# A helical minibinder against a MarR-type protein

The binder covers two stretches of its target, an HTH marR-type domain-containing protein from Bacillales. One is a long helix on which leucines and a histidine lie among polar, largely acidic side chains. The other is the end of a shorter helix and the loop that follows it. The 92-residue binder meets both mainly through its first helix.

Target sequence: MAISKDRSIGFASVRTSKKMSRTINFYLKSYNITSEQWSVLRTLSEHDHISQKELSIRADKDQATLTKILDLLEKSEVIKRKVNPSDRRSFLIMITEKGKKLVEEVAPYLEEIFSKIINGIDEESLHIYLKVLQQIEDNADSLLEDVNN

Starting binder: SELTPKQRARIRFLAYEAYQGFRQDNLAVLRRKRRRGERVSAEERREFRRKARALAREVFADARRRGASREEARRIAGGHLRPLLRAVRKLQ

Folding the sequences together gives this model.
Amino acid sequence: MAISKDRSIGFASVRTSKKMSRTINFYLKSYNITSEQWSVLRTLSEHDHISQKELSIRADKDQATLTKILDLLEKSEVIKRKVNPSDRRSFLIMITEKGKKLVEEVAPYLEEIFSKIINGIDEESLHIYLKVLQQIEDNADSLLEDVNN
Amino acid sequence: SELTPKQRARIRFLAYEAYQGFRQDNLAVLRRKRRRGERVSAEERREFRRKARALAREVFADARRRGASREEARRIAGGHLRPLLRAVRKLQ
């Protein structure tokens, strides 16, 4: 008897991803940031002094969405922006010392939360899970490229 | 000298985890650039290959420290490296 791929893979994957996001956002409330804001801040901690265009690509967010996130992060003083000396039409985005300290606190905290999320799953199963996720992403990317060609 | 199945599984998992992180930080970024209509420069491809090979050396060394034979460590590191090099070549 065949299992519906749409229900057993598609909907379940989306549902699981949403549950993980809700869980992460719940625990991030004490740091007064969302998971989307965290994604941007973490990216900057790894790639400081980059343009907003480059940050948009690395964090996989459109410019309008990223601008709103950066406005909030700057208000919290965890980043700052300055005019790019090489291109006055753009900004260089920088993480502040306050932002670095926040990353140092949040990163290990989220690792603890993820350890709880994956509790009871052995390393072999996690290894298989990661391989399957990568193959699905590659297949999806291929399908999208075929359509655009 | 001889690794238990659990020790081998640990070495393979750590290698895969490192390469998965590399894919997320590097390959996915270049693919998103292409999807947004931008070209991936020869310089970007060269830097990608340099980083991938550096990671392969680190994975090899870690496997050796954990007791894998030279041959097994080479297979583990190379098995992940080669697909990355093929993937970036397609971004030309």

All structures and binding outcomes here are computed predictions, and none comes from an assay. Each design makes substitutions in the baseline, the best binder so far.

## The two ends of the first helix

The first design changes Phe13 to Tyr, early in the binder's first helix, and the modelled interaction is about as strong as before. Both rings rest against target Glu123, Leu126 and His127. Tyrosine also reaches target Leu130, but binder Tyr16 loses hold of that leucine, so gains and losses may cancel. The baseline stands.

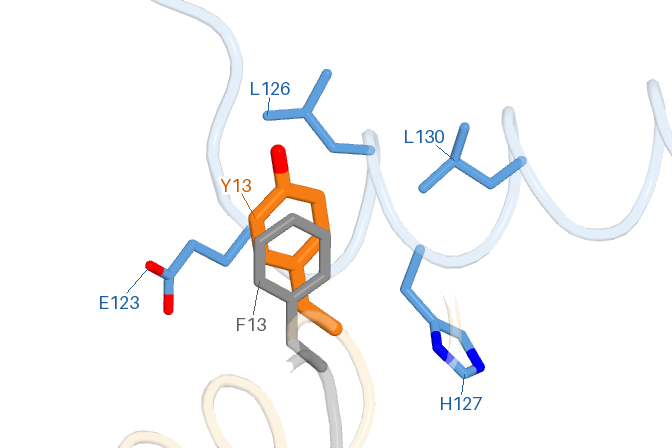
Phe13 to Tyr, with the old side chain in gray, the new in orange, and target Glu123, Leu126, His127 and Leu130 in blue. The close-ups each come from a single predicted structure, whose polar contacts are dashed; a bond that most other predictions lack is treated as absent in the text.

Combining Arg12 to Val with Arg32 to Glu is predicted to destabilize the complex greatly, and both are dropped. Arg12 only grazes target His127, whereas Arg32 hydrogen bonds to the backbone of target Ile57 and Arg58 and lies against Asp60. Glutamate could be repelled there, but the design cannot be placed reliably on the target, and neither substitution can be blamed alone.

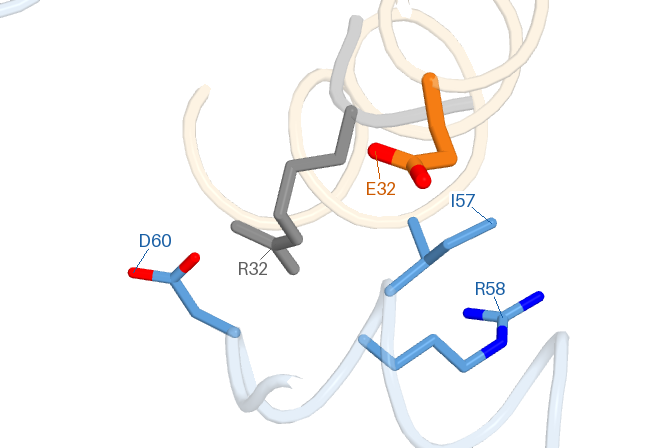
Arg32 to Glu, with target Ile57, Arg58 and Asp60.

## Around target His127 and Leu130, and beyond

With Tyr16 to Glu, the modelled interface improves, and this design becomes the baseline. Glutamate keeps contact with target Leu130 and Lys131 but gives up the ring's contact with His127 and its hydrogen bond to the Leu130 backbone. Binder Ala9 now meets target Glu124, and binder Arg12 engages target His127. Removing the bulky ring may let the helix settle closer.

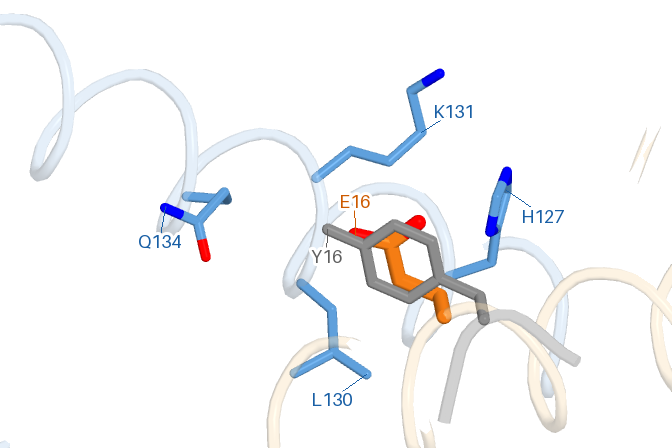
Tyr16 to Glu, with target His127, Leu130, Lys131 and Gln134.

One turn along, Tyr19 to Phe leaves predicted binding essentially unchanged. Neither ring holds a lasting contact with the target, so the hydroxyl appears dispensable. The baseline keeps tyrosine.

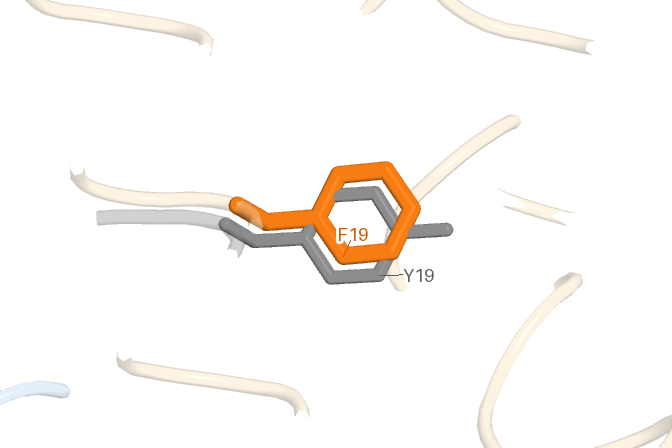
Tyr19 to Phe, with no target residue near enough to draw.

The next design pairs Phe13 to Tyr with Glu38 to Ile, in the loop after the first helix. The modelled interaction gets stronger, and both are carried forward. Tyrosine touches the same four target residues as phenylalanine does in the baseline, while position 38 trades a salt bridge with target Lys53 for a glancing contact with Ile57. Binder Arg23 also loses a hydrogen bond to target Gln134. These contacts do not explain the gain.

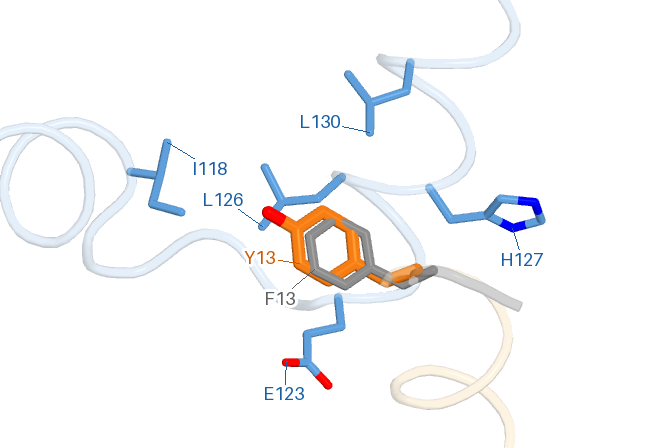
Phe13 to Tyr, with target Ile118, Glu123, Leu126, His127 and Leu130.

Changing Glu17 to Asp, midway along the first helix, makes little difference to the modelled interface and is not kept. Either acid only brushes target Leu130, so shortening it probably sacrifices little.

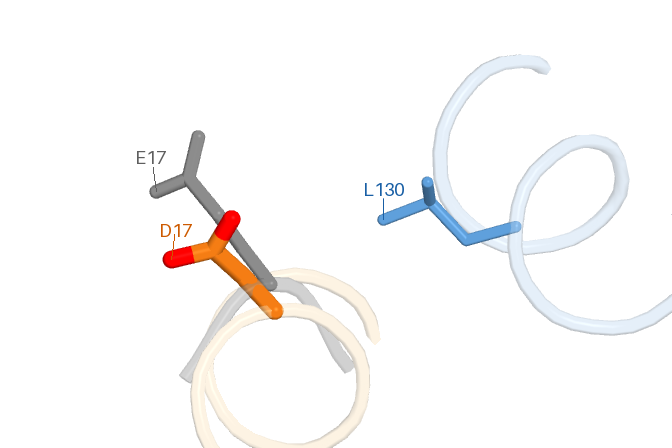
Glu17 to Asp, beside target Leu130.

With Tyr13 to Asn, the modelled interface deteriorates sharply, so tyrosine stays. Asparagine hydrogen bonds to target His127 but no longer reaches Glu123, Leu126 or Leu130, and binder Ala9 parts from target Glu124. A small amide apparently cannot replace a ring that covers the leucines.

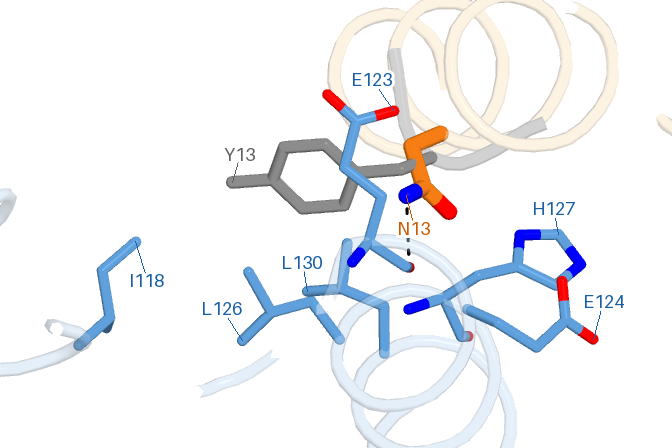
Tyr13 to Asn, with target Glu123, Glu124, Leu126, His127 and Leu130.

## The flanking arginines

Near the start of the first helix, Arg10 to Met makes the modelled interaction weaker and is set aside. Methionine still lies against target Glu123 but cannot form arginine's salt bridge, which suggests that the charge matters.

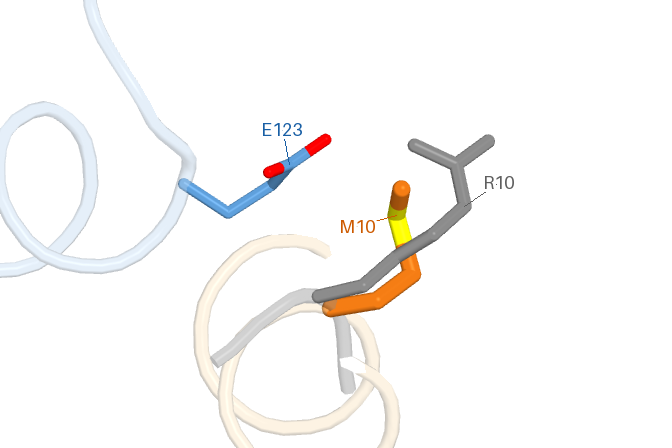
Arg10 to Met, beside target Glu123.

Two residues along, Arg12 to His has no appreciable effect on predicted binding. Both side chains lean on target His127, a contact that does not seem to require arginine. The baseline is unchanged.

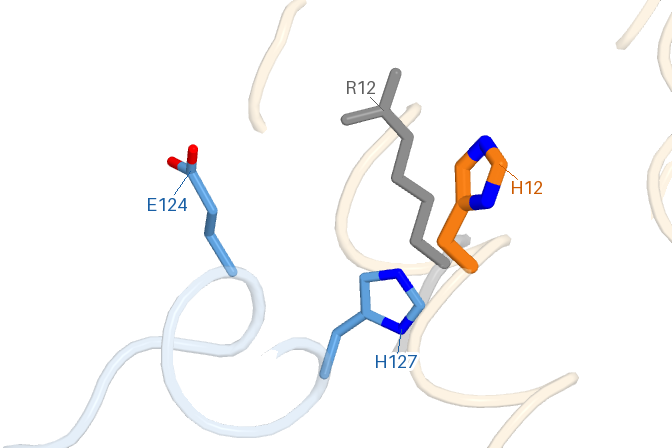
Arg12 to His, with target Glu124 and His127.

When Arg12 to Ala accompanies Arg36 to Trp, at the far end of the helix, the modelled interface holds steady, and neither is kept. Even alanine maintains the contact with target His127. Tryptophan loses the hydrogen bonds to target Ser56 but rests against Ser56 and Ile57, perhaps compensating with its broad surface.

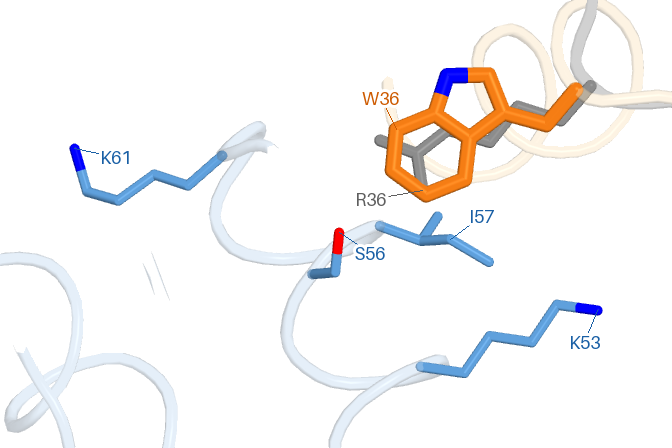
Arg36 to Trp, with target Lys53, Ser56, Ile57 and Lys61.

## Along the target's long helix

The substitution Glu16 to Ser is predicted to stabilize the complex greatly, and it enters the baseline. Serine stays against target Leu130, lets go of Lys131 and hydrogen bonds to His127. Farther along, binder Arg23 gains a hydrogen bond to the backbone of target Gln134 and a salt bridge with Glu137, while binder Arg31 meets target Asp141. The order of tyrosine, glutamate and serine suggests that a smaller side chain here lets the helices fit more closely.

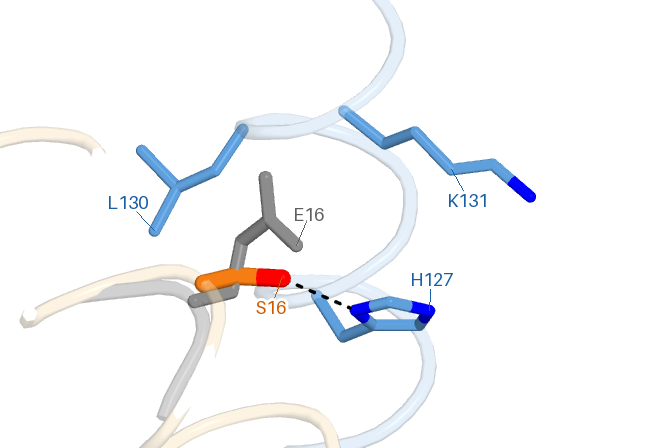
Glu16 to Ser, with target His127, Leu130 and Lys131.

Reversing a charge in mid-helix, Arg23 to Glu, causes the modelled interface to deteriorate. Contact with target Gln134 survives, but the hydrogen bond to its backbone and the salt bridges with Glu137 and Asp138 disappear. Binder Gln20, Arg31 and Arg32 also lose contacts. Repulsion from nearby target Glu137 probably adds to the cost, and the baseline keeps arginine.

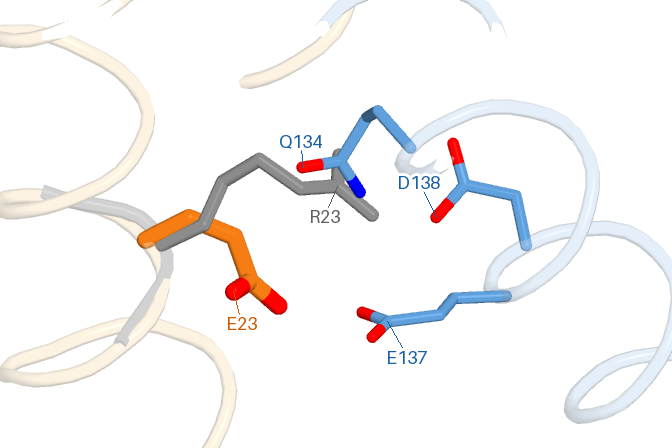
Arg23 to Glu, with target Gln134, Glu137 and Asp138.

Late in the first helix, Arg34 to Lys leaves the modelled interaction much as it was and is not adopted. Arginine pairs with target Asp141 and Glu145, and lysine with Glu145 alone. Retaining a positive charge may be enough.

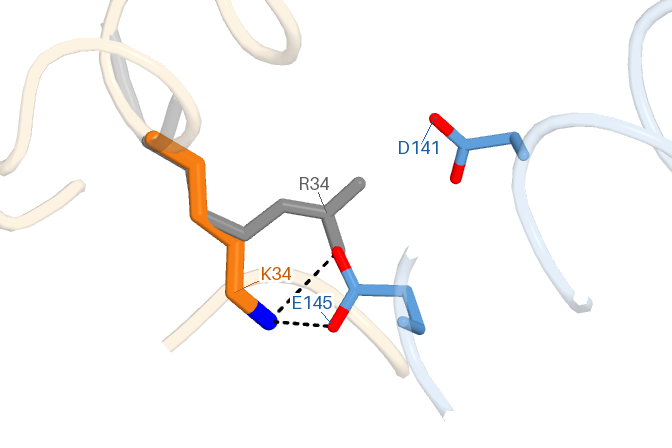
Arg34 to Lys, with target Asp141 and Glu145.

## The rim and the leucine patch

Together, Ser1 to Gly at the binder's tip and Asp25 to Arg in its first helix are predicted to neither stabilize nor destabilize the complex noticeably. Position 1 has no persistent target contact in either form. Arg25 removes a negative charge near target Glu46 but only skims Glu46 and Arg58, which may be why no benefit appears. The baseline stands.

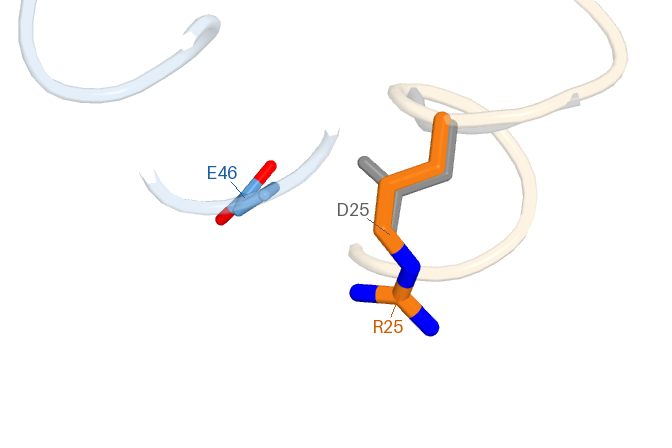
Asp25 to Arg, beside target Glu46.

Reverting Tyr13 to Phe gives a comparable modelled interface, and tyrosine remains. Both rings cover target Glu123, Leu126, His127 and Leu130, so the hydroxyl seems to add little. This hints that Glu38 to Ile supplies the earlier paired gain, although it is never tested alone.

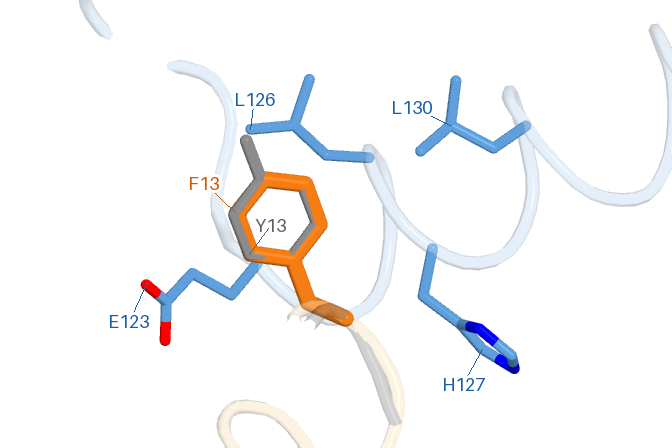
Tyr13 to Phe, with target Glu123, Leu126, His127 and Leu130.

Another design repeats Glu17 to Asp, now next to binder Ser16, and predicted binding again hardly moves. Both acids remain at the fringe of target Leu130, and glutamate is retained.

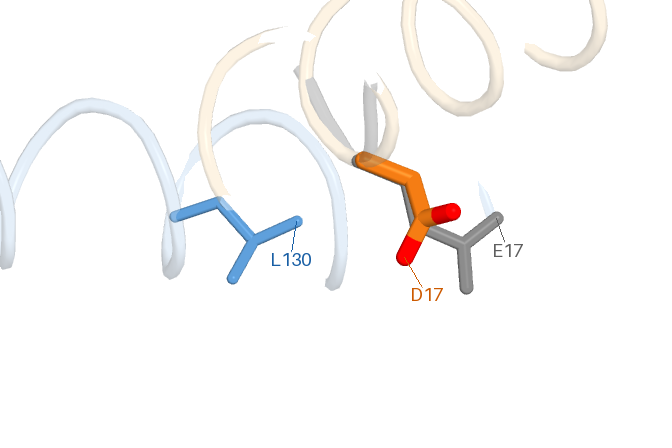
Glu17 to Asp, with target Leu130.

With Tyr19 to Asn and Val29 to Ile, both in the first helix, the modelled interaction stays level. Asparagine turns a faint contact with target Gln134 into a hydrogen bond, and isoleucine sits against target Arg58 as valine does. The new bond may do little more than replace one to water. Neither substitution is kept.

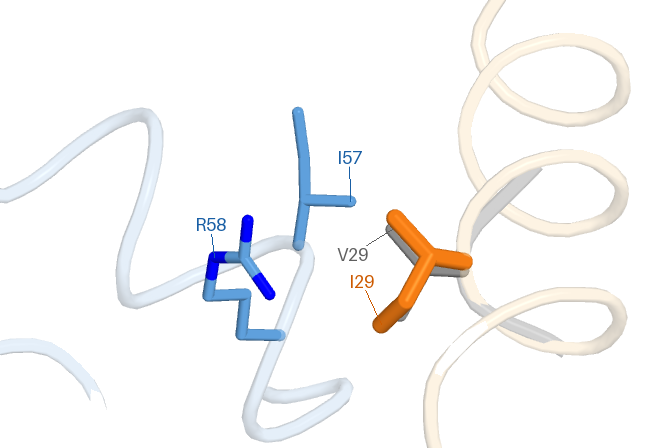
Val29 to Ile, with target Ile57 and Arg58.

## The whole interface

The best design carries Phe13 to Tyr, Tyr16 to Ser (by way of Glu) and Glu38 to Ile. Its modelled interaction is far stronger than that of the starting binder, and its interface is predicted with confidence.

Final binder: SELTPKQRARIRYLASEAYQGFRQDNLAVLRRKRRRGIRVSAEERREFRRKARALAREVFADARRRGASREEARRIAGGHLRPLLRAVRKLQ

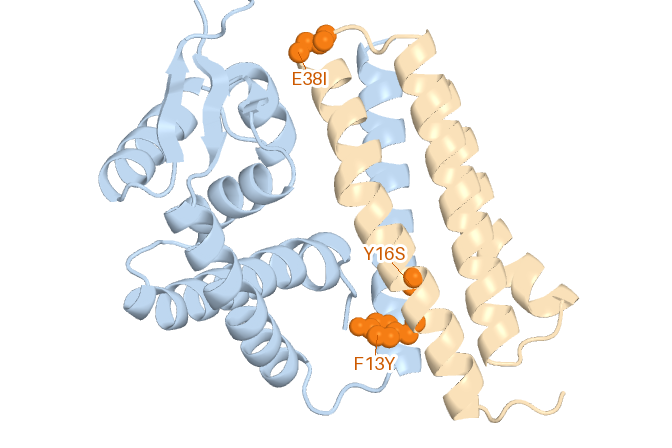
The final complex, with the target in pale blue, the binder in pale orange and side chains that differ from the start as orange spheres.

The predictions favor a helix with an aromatic ring at binder position 13, either phenylalanine or tyrosine, covering target Leu126 and Leu130. One turn away, position 16 does best with a small polar serine that hydrogen bonds to target His127. Positive charges are favored at position 10, opposite target Glu123, and at position 23, opposite target Glu137 and Asp138. Binder Arg32, which grips the target backbone near Asp60, and binder Ile38 also appear worth keeping, though the evidence for each comes from paired substitutions.

Binder positions 12, 17, 19 and 34 tolerate the single substitutions tried. The predictions argue against losing the ring at 13, placing bulk at 16, removing the charge at 10, or setting an acid at 23 against the target's own acidic side chains.